Designing a nanobody against CheW

The target is the purine-binding chemotaxis protein CheW from a Bacillota bacterium: MERLTKNRQVVIFKLGEKEYGIPILSVQEIIRPQSPTKLPNSPGFIRGIISLRGKVIPIIDLAQRFGIMASSATYERRYIVIEVRGNTVGIIVDSVSEVLAVVDDNIKPPVENLGFFDTRYISGILTRDEGLVILIDIEKIFLEDELLALQEAGTETQEP

The starting nanobody, numbered sequentially along the chain: QVQLVESGGGVVQPGRSLRLSCAASGSISGINTMGWYRQAPGKQRELVASINIRSGTTNYADSVKGRFTISRDNSKNTMYLQMNSLKPEDTAVYYCYAIQIRYDGDSTFTLRIYWGQGTQVTVSS

Here is the predicted structure of the unmutated complex.
């Protein structure tokens, strides 16, 4: 009945030279970077935290998380603020290109050799005139203990 | 900041109609898309209808096509959802949303999604 709705929207963004997509429903906002405050003893992919309208949000180096090289140009850099299993986090991306309405006919299963070490994060490949877009399943990009670290980074540190 | 205020919800019998309104106020320039989501008890929030502000292109969930119509009144910054032939399955809290996009030339953008507080629609026989 409803494998994928014809009316699904994705946010298209870049990491390095490749384009990626995530569902618009997972996005709260896309902002210009703020300098994150580094946290001691955090995983390397957590760049730090920011305050966004009084909410503390951990900032994730998504290129580092995926083991790919980010662009050296920083002017177009954005933070995409998303919700993952009840946690609000910001991901660093090199730029955002568009919000695109997609149809299932243009979505293919993942193929090998997409530039990731681990393809489990990939939910599909969107084909279009400008090239391929790698669709990301944000629910799968973090392990349970990584989500706990993000949750702690997004809130006050507690005494054990 | 954008504020969205829904109205027009209520209790109606199956087969009847309701019209929901969503008034947008504040710094509304750059709103690219407006629309409606709904959430029934115990279910996930689902898209009902959306309208692209510039193109006028509309989008509907399969479950409401032919029964619901989304429209807007630019002079009042108000969006409407005309809901005809209502069914008990349409019972839900209906949320207005708006996507605001600010472009940096043609290379990149910022974005924020705003939500209203919701209005209850109940269809009972």
């Amino acid at each position: 009945m409803e494998r994928l709705t014809k009316n699904r929207q994705v946010v298209i963004f870049k990491l390095g030279e490749k384009e990626y997509g995530i569902p618009i429903l997972s996005v709260q906002e896309i902002i210009r970077p703020q300098s994150p405050t580094k946290l001691p003893n955090s995983p390397g992919f957590i760049r730090g935290i920011i305050s966004l309208r009084g909410k503390v949000i951990p900032i994730i180096d998504l290129a580092q998380r995926f083991g790919i090289m980010a662009s050296s140009a920083t002017y177009e850099r954005r933070y995409i603020v998303i919700e993952v299993r009840g946690n609000t986090v910001g991901i660093i991306v090199d730029s955002v290109s568009e919000v695109l309405a997609v149809v299932d006919d243009n979505i293919k299963p993942p193929v090998e050799n997409l530039g990731f070490f681990d393809t489990r994060y990939i939910s599909g490949i969107l084909t279009r005139d400008e090239g391929l877009v790698i669709l990301i399943d944000i629910e799968k990009i973090f392990l349970e203990d990584e989500l706990l670290a993000l949750q702690e980074a997004g809130t006050e540190t507690q005494e054990p | 900041q954008v504020q969205l205020v829904e109205s027009g919800g209520g209790v109606v019998q199956p087969g009847r109609s309701l019209r929901l309104s969503c008034a947008a106020s504040g710094s509304i320039s750059g709103i690219n898309t407006m629309g409606w989501y709904r959430q029934a008890p115990g279910k996930q929030r689902e898209l009902v209808a959306s309208i692209n502000i510039r193109s006028g292109t509309t989008n509907y969930a399969d479950s409401v096509k032919g029964r619901f119509t989304i429209s807007r009144d630019n002079s009042k910054n108000t969006m409407y959802l005309q809901m005809n032939s209502l069914k008990p399955e349409d019972t839900a809290v209906y949320y207005c949303y708006a996507i605001q996009i600010r472009y940096d030339g043609d290379s990149t953008f910022t974005l924020r999604i705003y939500w209203g507080q919701g209005t209850q629609v109940t269809v009972s026989s």

All structures and binding outcomes here are computed predictions, not laboratory measurements.

1. Changing tyrosine 97 to glutamate and isoleucine 99 to glutamine, both in CDR3, gives a better predicted binder. Gln99 keeps isoleucine's contact with the target's Ile24 and adds a hydrogen bond to its Gln9, while position 97 only grazes the target either way. The new bond may help, though the two changes are not separated. This becomes the running best.

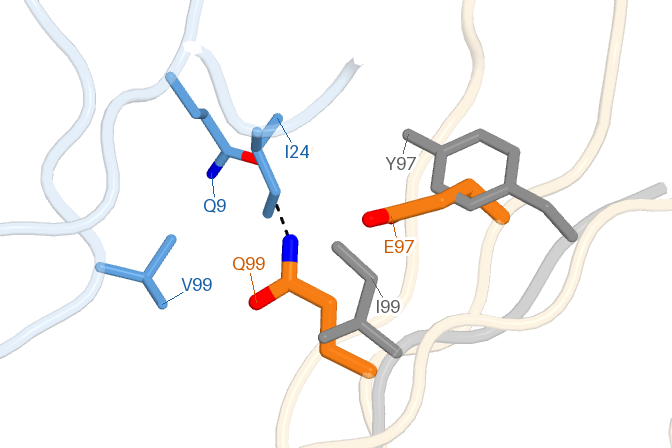
Isoleucine 99 to glutamine and tyrosine 97 to glutamate near Gln9, Ile24 and Val99, with old side chains gray, new ones orange and target residues blue. Dashes in these pictures mark polar contacts in a single prediction; the description keeps to bonds found in a majority of the models.

2. With phenylalanine 109 to leucine, leucine 111 to phenylalanine and arginine 112 to glutamate, the candidate ranks far lower. No reliable pose emerges. The original CDR3 residues cover the target's Glu29, Ile30 and Val96 through Val99, so much of the interface is altered at once and no single change can be blamed.

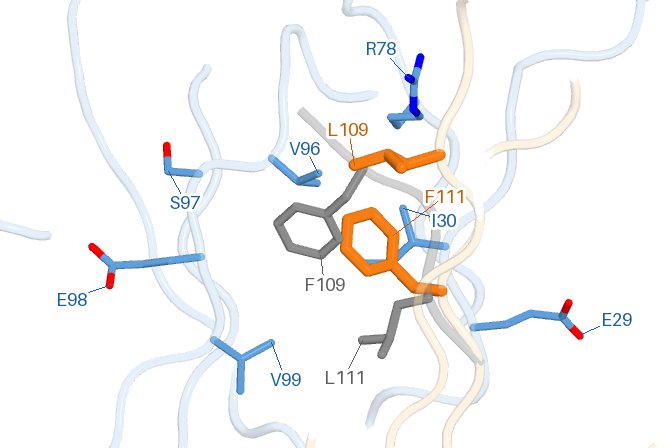
Phenylalanine 109 to leucine and leucine 111 to phenylalanine, laid onto the earlier pose near target Ile30 and Val96 through Val99.

3. Aspartate 104 to arginine, in CDR3, underperforms in silico. Asp104 forms salt bridges with the target's Arg32 and Arg78. Arginine loses both and puts a positive charge near Arg32, probably replacing attraction with repulsion.

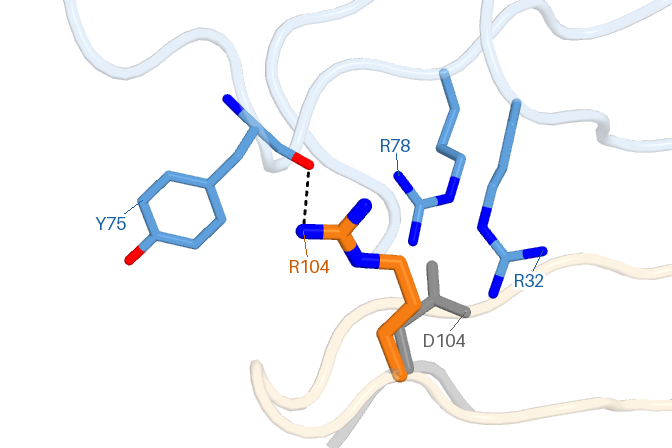
Aspartate 104 to arginine beside target Arg32, Tyr75 and Arg78.

4. Aspartate 104 to glutamate together with threonine 108 to isoleucine makes a much poorer predicted binder. In the running best, CDR3's Thr108 rests against the target's Glu76 and hydrogen bonds to its Val96 backbone. Glutamate preserves the charge at 104, whereas isoleucine has no hydroxyl for that bond. This makes 108 the likelier culprit, but the pose is too uncertain to confirm it.

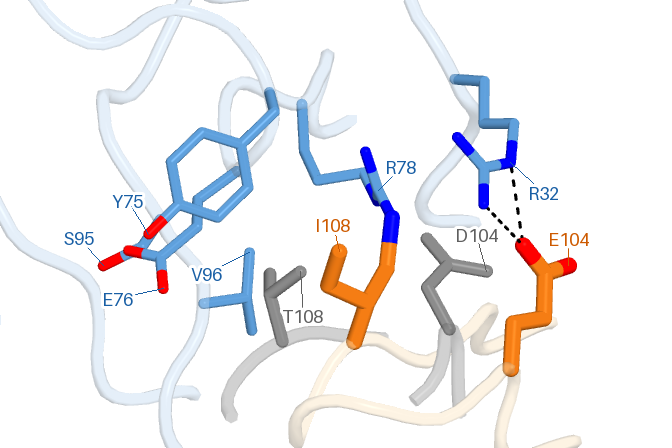
Threonine 108 to isoleucine and aspartate 104 to glutamate near target Arg32, Glu76, Arg78 and Val96.

5. Combining aspartate 104 to serine, threonine 108 to isoleucine and arginine 112 to isoleucine ranks far lower. Again the model cannot place the binder with confidence. The changes remove the acid facing the target's Arg32 and Arg78, the hydroxyl at 108 and the arginine lying against its Glu29, and any of these could matter.

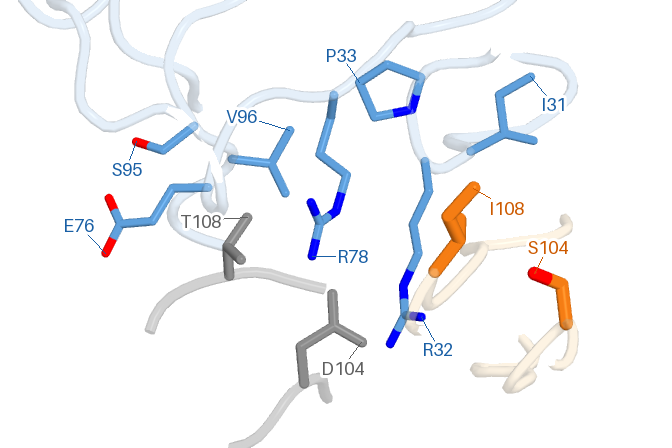
Threonine 108 to isoleucine and aspartate 104 to serine, laid onto the earlier pose near target Arg32, Glu76, Arg78 and Val96.

6. Phenylalanine 109 to tyrosine yields a poorer predicted binder. Phe109 nestles against the target's Ile30 and Val96 through Val99, with a backbone hydrogen bond to its Arg78. Tyrosine loses that bond and makes only glancing contacts, suggesting that the extra hydroxyl fits badly in this partly hydrophobic site.

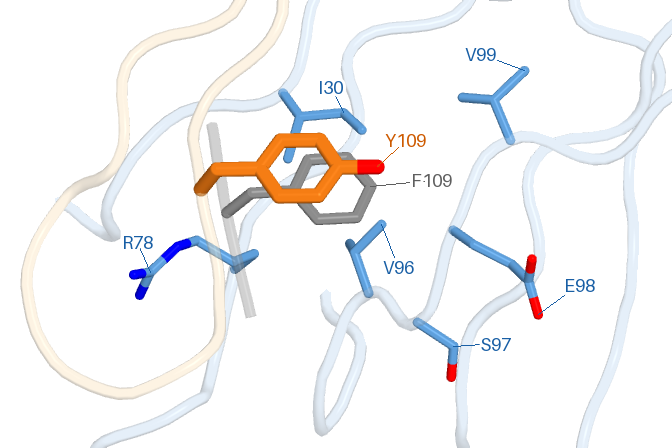
Phenylalanine 109 to tyrosine among target Ile30, Arg78 and Val96 through Val99.

7. Threonine 108 to glutamate ranks lower. Glu108 gains a salt bridge with the target's Arg32 and leans on its Arg78, but gives up the Glu76 contact and the bond to the Val96 backbone. The binder's Asp104 also loses its bridge to Arg78, and Phe109 its contact with target Ser97. The new charge pair apparently costs more than it brings.

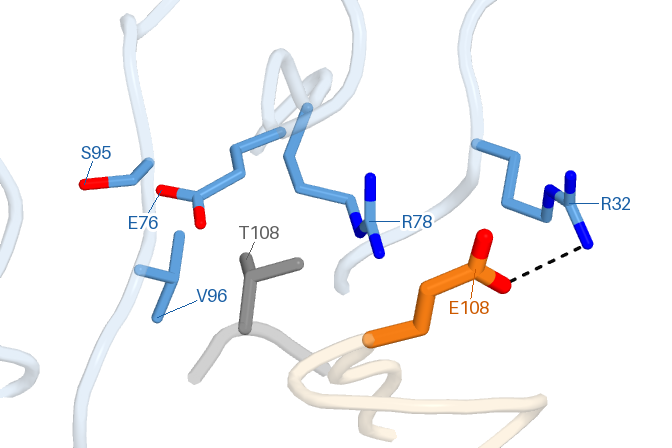
Threonine 108 to glutamate near target Arg32, Glu76, Arg78 and Val96.

8. Leucine 111 to methionine outperforms the running best in silico and takes its place. Met111 retains the backbone pairing and packing with the target's Ile30 and also reaches its Val99. A longer, flexible side chain seems to fill this hydrophobic patch better, even though the binder's Phe109 loses contact with target Ser97.

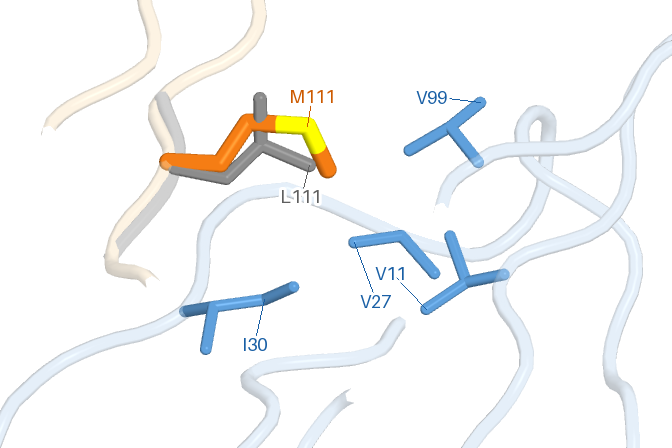
Leucine 111 to methionine beside target Val11, Val27, Ile30 and Val99.

9. Threonine 108 to arginine ranks far lower. Arg108 contacts the target's Tyr75, Glu76 and Arg78 and hydrogen bonds to the Tyr75 backbone, while the binder's Tyr60 gains a backbone bond to target Asn7. However, the Val96 bond is gone and a positive charge now sits near Arg78. Glutamate lost that bond too, so threonine's short polar side chain probably matters here.

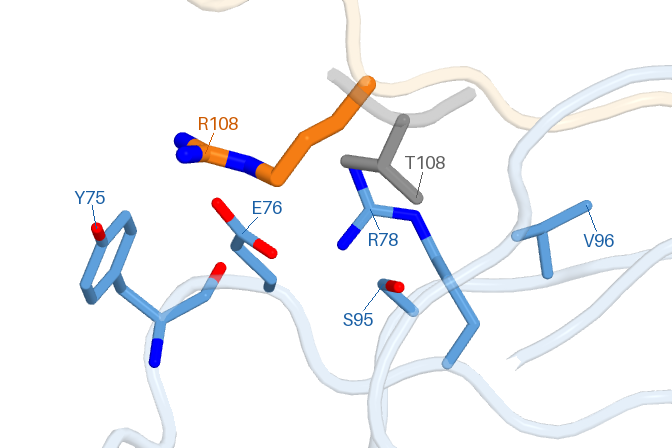
Threonine 108 to arginine near target Tyr75, Glu76, Arg78 and Val96.

10. Changing methionine 111 to phenylalanine produces a much poorer predicted binder. The ring keeps the pairing with the target's Ile30, but trades Val99 for Ile24 and Val27, and the pose shifts. The binder's Gln99 and Ile113 both lose target Ile24, despite gains such as a salt bridge from Arg112 to target Glu29. The rigid ring may be displacing its neighbors.

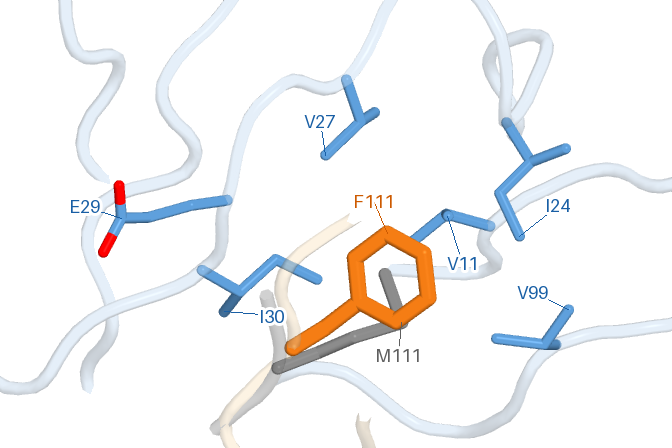
Methionine 111 to phenylalanine among target Ile24, Val27, Ile30 and Val99.

11. Phenylalanine 109 to isoleucine ranks about the same. Ile109 no longer reaches the target's Glu98 and Val99, but keeps Ile30, Val96 and the bond to Arg78, and adds backbone pairing with Val96. The binder's Thr108 also picks up a bond to the target's Glu76 backbone and contact with Arg78. Gains and losses seem to balance, and the running best keeps phenylalanine.

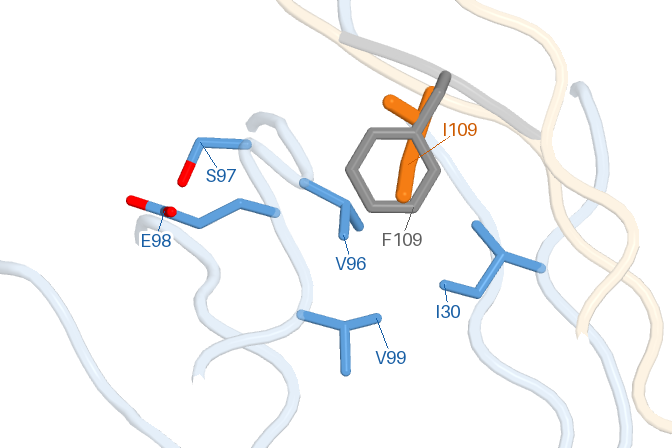
Phenylalanine 109 to isoleucine beside target Ile30 and Val96 through Val99.

12. Serine 107 to aspartate plus methionine 111 to arginine, both in CDR3, underperforms badly in silico. There is no dependable pose to inspect. Ser107 only brushes the target, while Met111 lies against its Ile30 and Val99. Burying a charge there is plausibly costly, though aspartate near target Glu76 could also hurt.

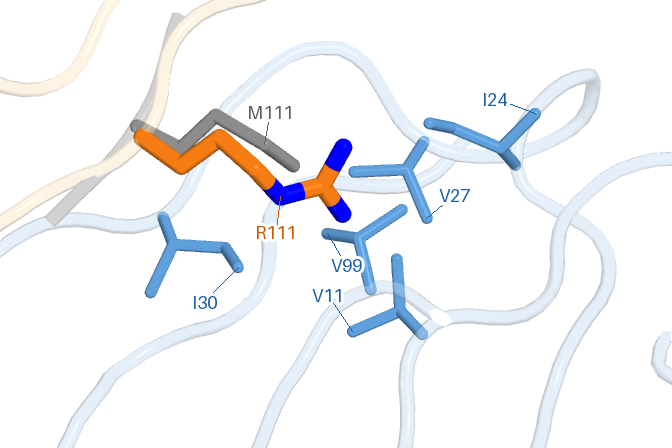
Methionine 111 to arginine, laid onto the earlier pose among target Ile24, Val27, Ile30 and Val99.

13. Serine 50 to glutamate in CDR2, with glutamine 99 to glycine and isoleucine 113 to arginine in CDR3, ranks far lower. Neither Glu50 nor Gly99 touches the target consistently, so Gln99's contacts with target Gln9 and Ile24 disappear. Arg113 still pairs with the target's Gln28 backbone and adds a bond to its Ile24 backbone, but loses Val27. The binder's Met111 trades target Val99 for Ile24. Thinner hydrophobic packing is one possible explanation.

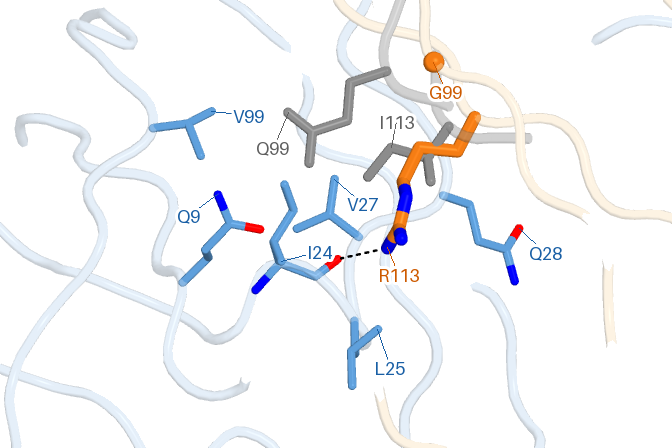
Isoleucine 113 to arginine and glutamine 99 to glycine near target Gln9, Ile24, Val27 and Gln28.

14. Threonine 33 to isoleucine in CDR1, glutamine 99 to isoleucine and aspartate 104 to glutamate leave the ranking essentially unchanged. Ile33 reaches the target's Val99, but the binder's Phe109 and Met111 lose it. Ile99 keeps target Ile24 and drops the bond to Gln9, which framework Tyr37 now supplies. Glu104 holds both salt bridges, adding to the suspicion that Ile108 was the problem in candidate 4. None of these changes is kept.

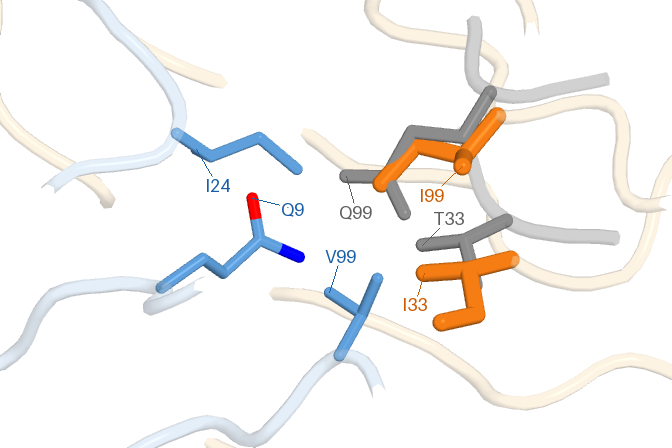
Glutamine 99 to isoleucine and threonine 33 to isoleucine near target Gln9, Ile24 and Val99.

15. Glutamate 97 to glutamine, glutamine 99 to leucine and isoleucine 113 to valine together make a better predicted binder. Gln97 takes over the hydrogen bond to the target's Gln9, while Leu99 packs against its Ile24 and Val99. Val113 keeps isoleucine's contacts and also rests on target Gln28. The binder's Tyr37 and Leu47 engage Gln9 as well, though Phe109 loses Val99. Dividing the polar and hydrophobic jobs between 97 and 99 may help, but no change is tested alone. All three are kept.

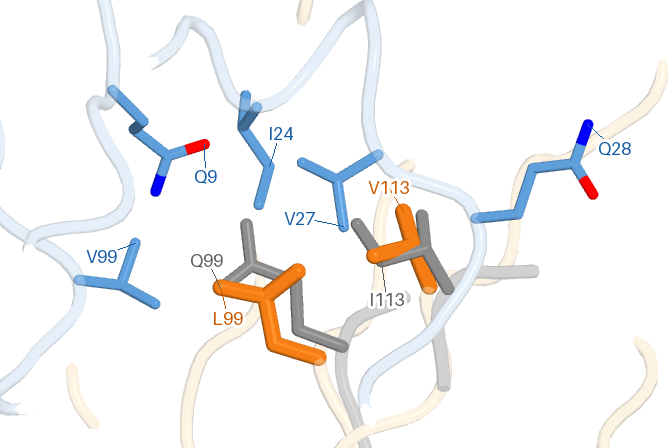
Isoleucine 113 to valine and glutamine 99 to leucine near target Gln9, Ile24, Val27, Gln28 and Val99.

Candidate 15 is the best overall, carrying Gln97, Leu99, Met111 and Val113. It ranks far higher than the start, with a confidently predicted interface: QVQLVESGGGVVQPGRSLRLSCAASGSISGINTMGWYRQAPGKQRELVASINIRSGTTNYADSVKGRFTISRDNSKNTMYLQMNSLKPEDTAVYYCQALQIRYDGDSTFTMRVYWGQGTQVTVSS

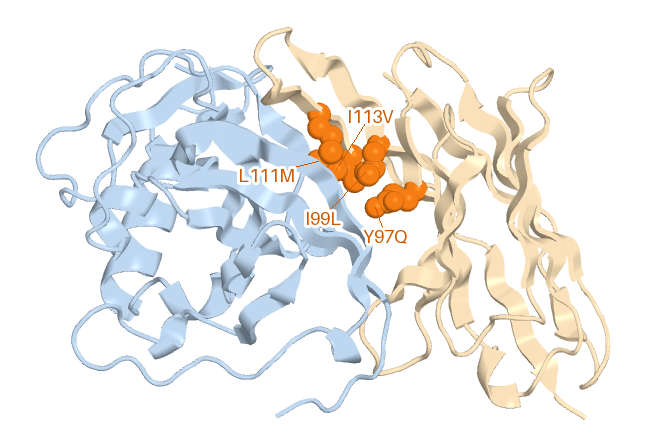
The final complex, with the target pale blue, the binder pale orange and side chains that differ from the start as orange spheres.

For CheW, the predictions favor a CDR3 that pairs its backbone at 111 and 113 with the target's Ile30 and Gln28, and covers target Ile24, Val27, Ile30 and Val99 with nonpolar side chains. On the binder, that means flexible methionine at 111 and phenylalanine or isoleucine at 109. Leucine at 99 and valine at 113 do well as a set with glutamine at 97, which joins framework Tyr37 in bonding to target Gln9.

They also favor an acid at binder position 104, facing the target's Arg32 and Arg78, and threonine at 108, bonded to its Val96 backbone. The changes to avoid are arginine at 104, long charged residues at 108, tyrosine at 109 and phenylalanine at 111. Isoleucine at 108, glycine at 99 and arginine at 111 or 113 are suspect too, though they appear only alongside other changes.